The starting design was an 88-residue helical minibinder, modelled against a response regulator receiver domain-containing protein from Oxalobacteraceae.

Target sequence: MNIPRLVPEEGAALPSRRVLLIDDNDDARDLMGMVLELHGHQVAMAHNGLAGLDRARDFMPEVVFLDLGMPVMDGYETAVGLRGIPGLERVWIVALSGWNDQATLARTRLAGFDYHLTKPANFEIIDNFLYGDWTRLRQ

Starting binder sequence: DLAYEFMNAILKYADLLRRFRRMKGSKEINYEEYEKAFEKLYEIIDKEYKELYKEVESKEQKEKLERIIEIFKRLSKDFEKEFREALQ

Structure prediction before any mutation:
Amino acid sequence: MNIPRLVPEEGAALPSRRVLLIDDNDDARDLMGMVLELHGHQVAMAHNGLAGLDRARDFMPEVVFLDLGMPVMDGYETAVGLRGIPGLERVWIVALSGWNDQATLARTRLAGFDYHLTKPANFEIIDNFLYGDWTRLRQ
Amino acid sequence: DLAYEFMNAILKYADLLRRFRRMKGSKEINYEEYEKAFEKLYEIIDKEYKELYKEVESKEQKEKLERIIEIFKRLSKDFEKEFREALQ
């Protein structure tokens, strides 16, 4: 009698988040977006930092997953740009780095990222974040 | 969890394909290791999809799963073609 985790339980108050994915890897971005939609979230996607900033202005995401595997300047500049959008000063910005990226916690913190995840993404960790109490995560 | 294994394997597959595309043609690539990794992920995805599809009752959710698996099958076909071309 287990309800699949891909379907929200009736009567359960699982949050539906506005999620923006910024990643130039079309295959990974599209699949991640579809999986997040299956989990009940609203998803917008962009293939680079400029498109991401444009999409963020009208989508008003609650959380942004931002790939650092794009040109390094573009990813860090995008994070700064997101913080400059009125109404997004407190948006959650999660850095995603690949197996050969040289991202560090210090660099991501200085650029204004809230979290750093390594690829391939682990959906148990992603779900714990998206369904979690965000006030606790900000310490 | 069955749903997490499916979702994680799907994302691993897409990430591995990007790594393969970057590495194919280099002298350092181990083609056998890539082939084995893709084969293992394919088996996991196929098995987990079949089990998850049976558990989902909503027509909307089944349609979403079908779209995901169609994209995955396209990626798998792309890998097989690119793998053969890289070995020539």

The binder lay on the target through its first and third helices. From helix 1, M7, I10 and L11 covered a largely hydrophobic surface formed by target L31, M32, V35, H39 and F123, while R18 and R21 reached the acidic target residues D23, D24 and D27. Helix 3 ran alongside, over target L31, M34 and L38. Every structure and effect reported here came from a computational prediction, not a measurement. Each mutant was made from, and compared with, the best design so far, termed the baseline, and all mutations were in the binder.

R18H replaced a helix 1 arginine that formed salt bridges with target D23 and D24 and rested against N25. The mutant ranked better and became the baseline. Histidine kept only the N25 contact, suggesting that a compact ring suited this polar site better than a long, flexible cation, despite the lost salt bridges.

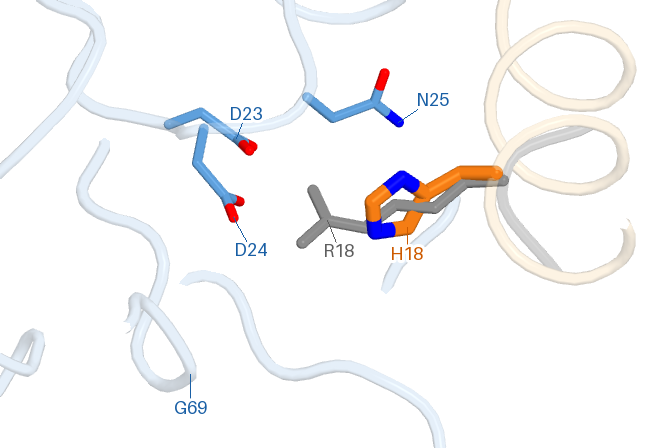
R18H beside target D23, D24, N25 and G69, with the old side chain gray, the new one orange and target residues blue. Here and below, any dashes link polar atoms that lie close in one sampled model; some don't hold up in repeat predictions, and the text doesn't count them.

One turn further along, R21Q removed the charge that paired with target D27. Predicted binding was unchanged, and the baseline stood. Glutamine made no lasting contact, so the salt bridge probably contributed little, as is common for ion pairs exposed to water.

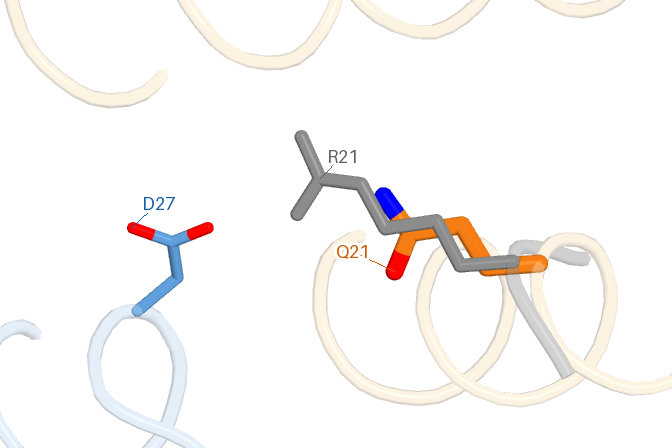
R21Q shown with target D27.

Y4F took the hydroxyl from a helix 1 tyrosine that lay against target F123, E124 and D127 and hydrogen-bonded to D127. The mutation was predicted to be harmless but was not kept. Phenylalanine touched the same residues without the hydrogen bond, implying that the hydroxyl was dispensable.

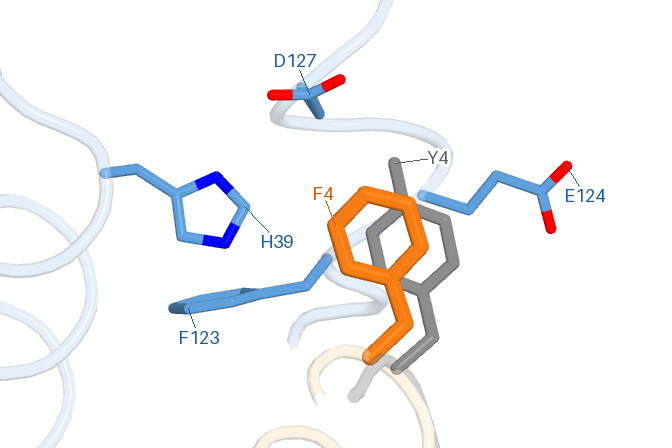
Y4F among target H39, F123, E124 and D127.

H18S/R22Q/K64A altered two helix 1 residues, H18 against target N25 and R22 grazing G69, together with K64 of helix 3, which touched target L38. This mutant ranked worse. Serine only brushed N25, glutamine found no regular partner, and alanine still met L38. Binder R21 also lost its salt bridge to target D27, while binder D78 came close to that like charge. Repulsion or the weaker contact at position 18 could have been responsible, but the mutations were not separated.

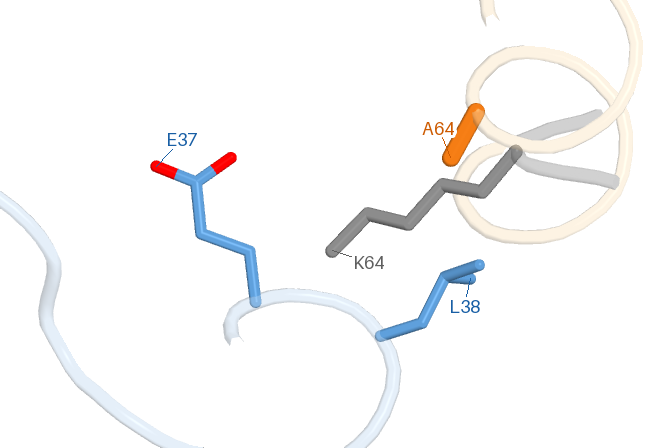
K64A next to target E37 and L38.

In helix 3, L75F enlarged a leucine that sat against target D27. Predicted binding was greatly reduced. Phenylalanine reached target L31 as well as D27, so lost contact did not explain the result; the rigid ring may have been too bulky for the space.

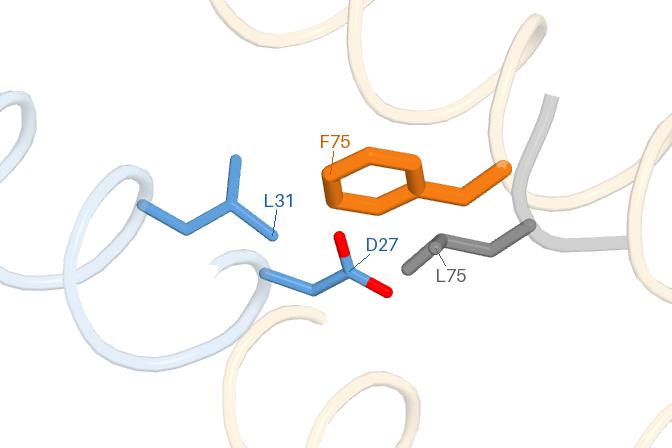
L75F with target D27 and L31.

A14N put a polar amide in place of a helix 1 methyl group that met target D27 and A28. It was predicted to be very harmful. Asparagine retained only A28, and binder R19 lost its contact with target W99. A plausible reading was that the helices approached too closely here to accommodate an amide without hydrogen-bond partners.

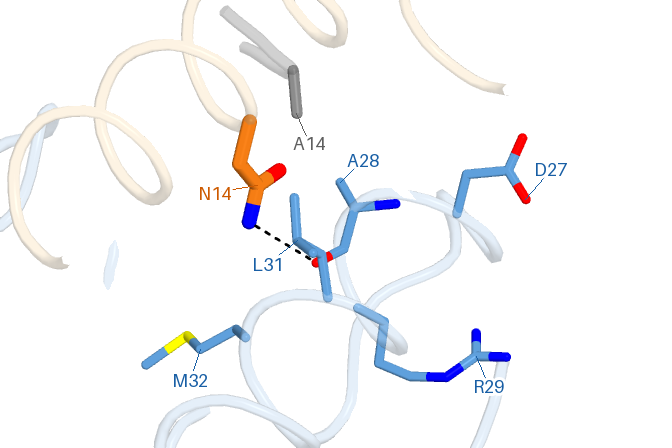
A14N facing target D27, A28, R29, L31 and M32.

R19P/R21M/R22Y exchanged three helix 1 arginines, which respectively leaned on target W99, paired with D27 and skimmed G69. The mutant ranked far worse. It could not be placed reliably on the target, leaving its contacts unknown. Proline tends to break helices and was a natural suspect, although its effect was not isolated.

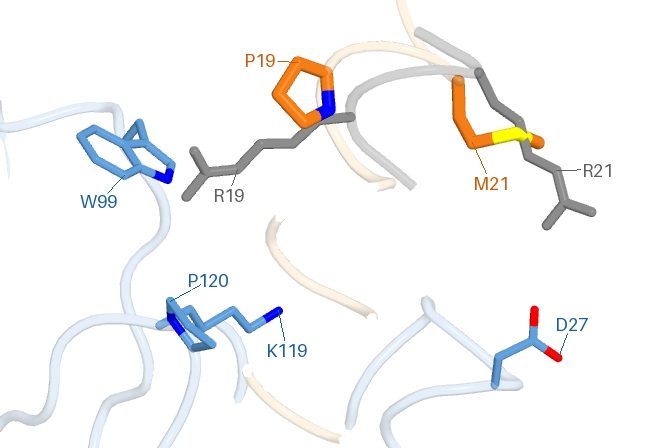
R19P and R21M, overlaid on the baseline pose, with target D27, W99, K119 and P120.

K64R preserved the positive charge of the helix 3 lysine beside target L38. Predicted binding stayed about the same, and lysine was retained. Arginine kept L38 and added a salt bridge to target E37, while binder E55 gained contact with target I3. Here too, an ion pair appeared to be worth little.

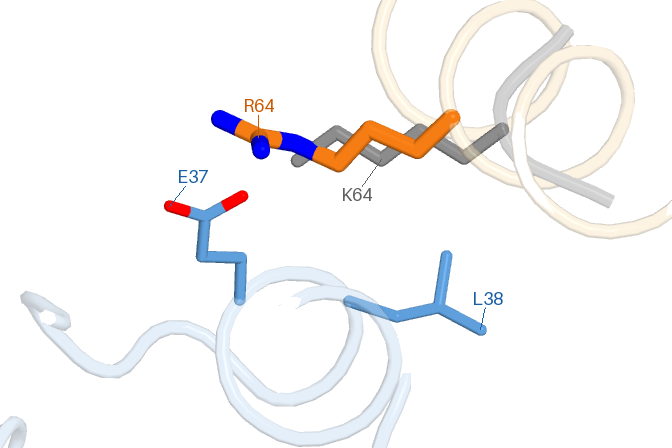
K64R alongside target E37 and L38.

Y4R/I10W/A14Q changed the helix 1 tyrosine on target F123, E124 and D127, the isoleucine on L31 and the alanine on D27 and A28. Together these were predicted to impair binding severely. No dependable bound arrangement emerged. Crowding at positions 10 and 14 and loss of the ring at position 4 were all possible causes.

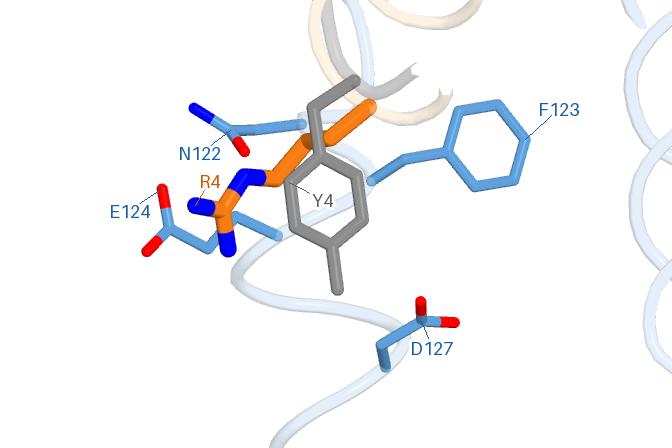
Y4R, superimposed on the baseline pose, with target N122, F123, E124 and D127.

Also in helix 1, I10V/H18K/R19I replaced residues touching target L31, N25 and W99, respectively. Predicted binding was reduced. Valine still met L31, and lysine kept N25 while forming a salt bridge with target D67, but isoleucine did not hold W99, and binder R21 parted from target D27. The new ion pair apparently failed to offset the other changes, none of which could be blamed individually.

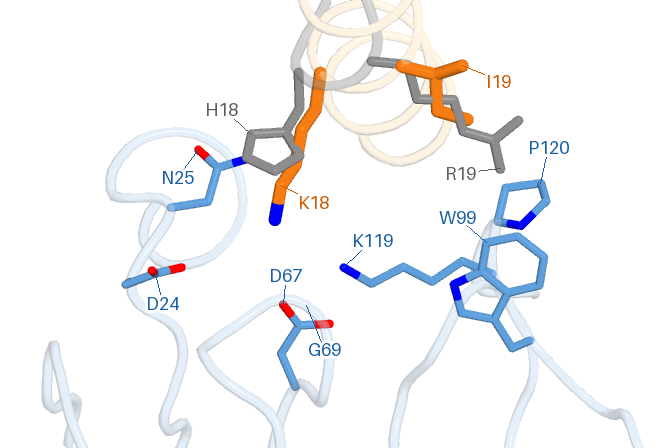
H18K and R19I near target D24, N25, D67, G69 and W99.

A14T introduced a small branched side chain where alanine faced target D27 and A28. The mutant ranked level with the baseline and was not adopted. Like asparagine, threonine touched only A28, and binder R19 again lost target W99. These losses therefore could not explain the asparagine penalty; threonine's shorter reach may simply have fitted better.

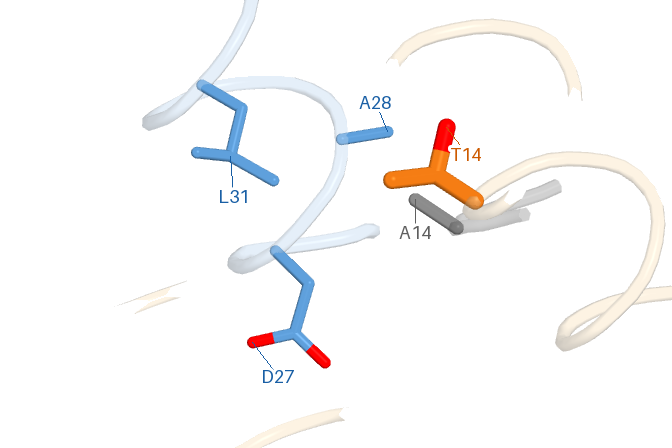
A14T opposite target D27, A28 and L31.

E51K reversed the charge of a helix 2 glutamate that had no persistent contact with the target. The effect on predicted binding was negligible, and glutamate stayed. Lysine was equally unengaged, presumably lying too far from the target for its charge to matter.

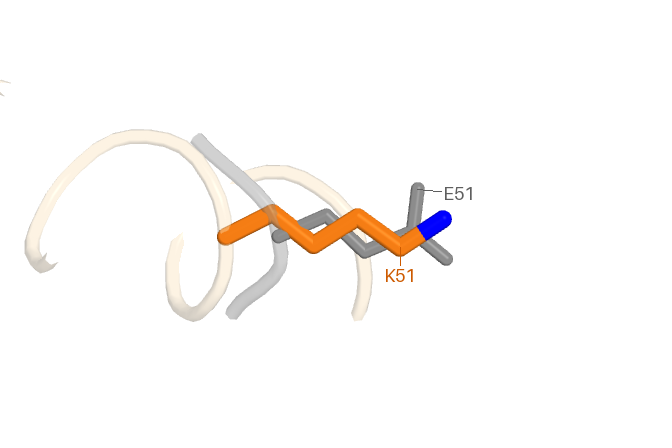
E51K, with no target residue near enough to be drawn.

H18Y offered a larger aromatic ring in place of the histidine on target N25. It was predicted to be harmless, and histidine remained in the baseline. Tyrosine kept N25 and both touched and hydrogen-bonded to target D24. Either ring thus seemed adequate, with the extra hydrogen bond perhaps only repaying the cost of displacing water.

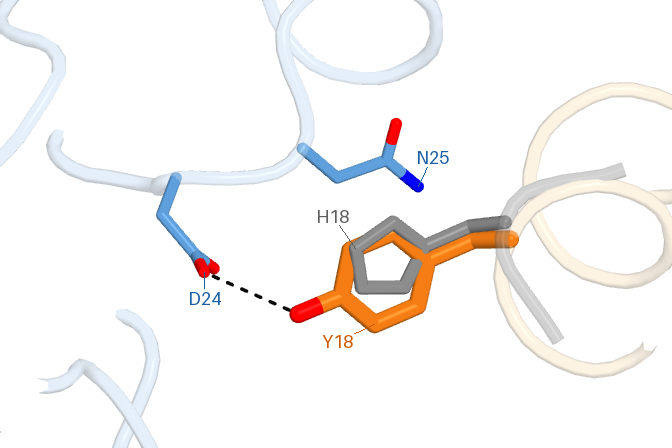
H18Y beside target D24 and N25.

M7F substituted the helix 1 methionine nestled among target V35, H39 and F123. Predicted binding was improved, and the mutation was carried forward. Phenylalanine preserved those contacts and also reached target L6, although binder L11 lost touch with target M32. The broad, rigid ring probably filled this hydrophobic, partly aromatic site more completely than methionine had.

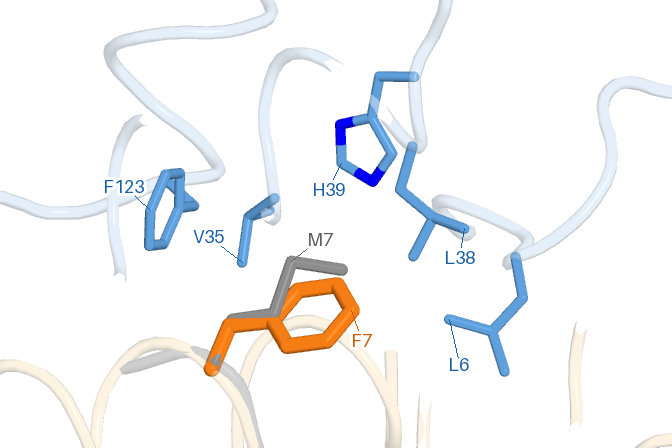
M7F among target L6, V35, L38, H39 and F123.

K12E/R21Q/M23E changed helix 1 residues that touched target P120, paired with D27 and rested on W99, respectively. The combination was predicted to be helpful and became the baseline. E12 stayed against P120, whereas Q21 and E23 had no consistent partners. Binder L11 regained target M32, and binder D15 left P120. Since R21Q alone had been neutral on an earlier baseline, the gain likely involved the other mutations, perhaps through altered charge or a small shift of the helix, but the contacts gave no clear explanation.

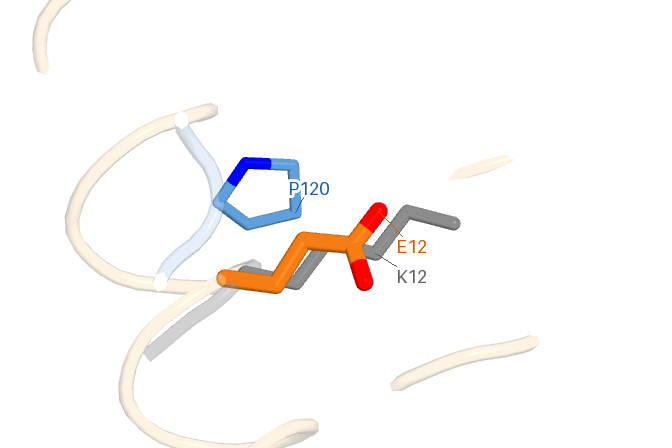
K12E next to target P120.

E32D shortened an acidic helix 2 side chain that made no sustained contact with the target. Predicted binding was unchanged, and the mutation was left out. Aspartate likewise stayed clear, consistent with a conservative change outside the interface.

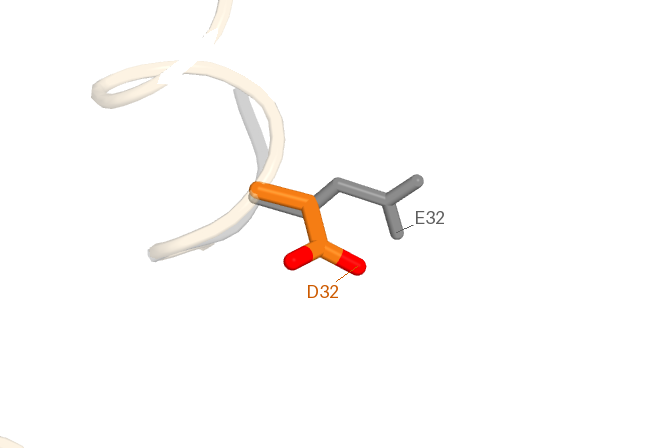
E32D, with no target residue within drawing distance.

The best design overall carried M7F/K12E/R18H/R21Q/M23E. It ranked far better than the starting design, and its interface was predicted with confidence.

Final binder sequence: DLAYEFFNAILEYADLLHRFQREKGSKEINYEEYEKAFEKLYEIIDKEYKELYKEVESKEQKEKLERIIEIFKRLSKDFEKEFREALQ

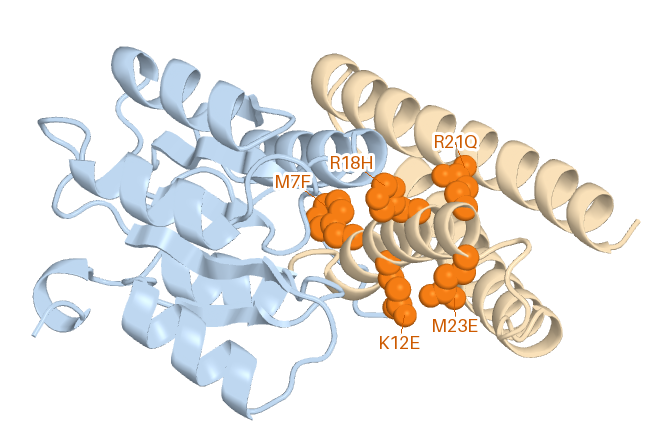
The whole final complex, with the target pale blue, the binder pale orange and side chains that differ from the start as orange spheres.

Taken together, the predictions favored a binder built around the target's hydrophobic face. Phenylalanine was preferred to methionine at binder position 7, where it met target L6, V35, L38, H39 and F123. Around it, the aliphatic binder residues I10, L11, I68 and I71 covered target L31, M32 and M34, and binder N8 hydrogen-bonded to the backbone of target F123, although none of these was varied alone. Binder position 4 accepted either tyrosine or phenylalanine against target F123, and position 18 did best with histidine or tyrosine beside target N25.

Near target D27 and A28, the predictions favored modest size: alanine or threonine over asparagine at binder position 14, and leucine over phenylalanine at 75. Proline within helix 1 and tryptophan at position 10 also looked best avoided, though each was seen only in combination. Salt bridges were a poor guide, since they could be lost without penalty or added without gain. What the predictions favored for this target was a well-filled hydrophobic site, flanked by aromatic rings, with no added bulk where the helices came close.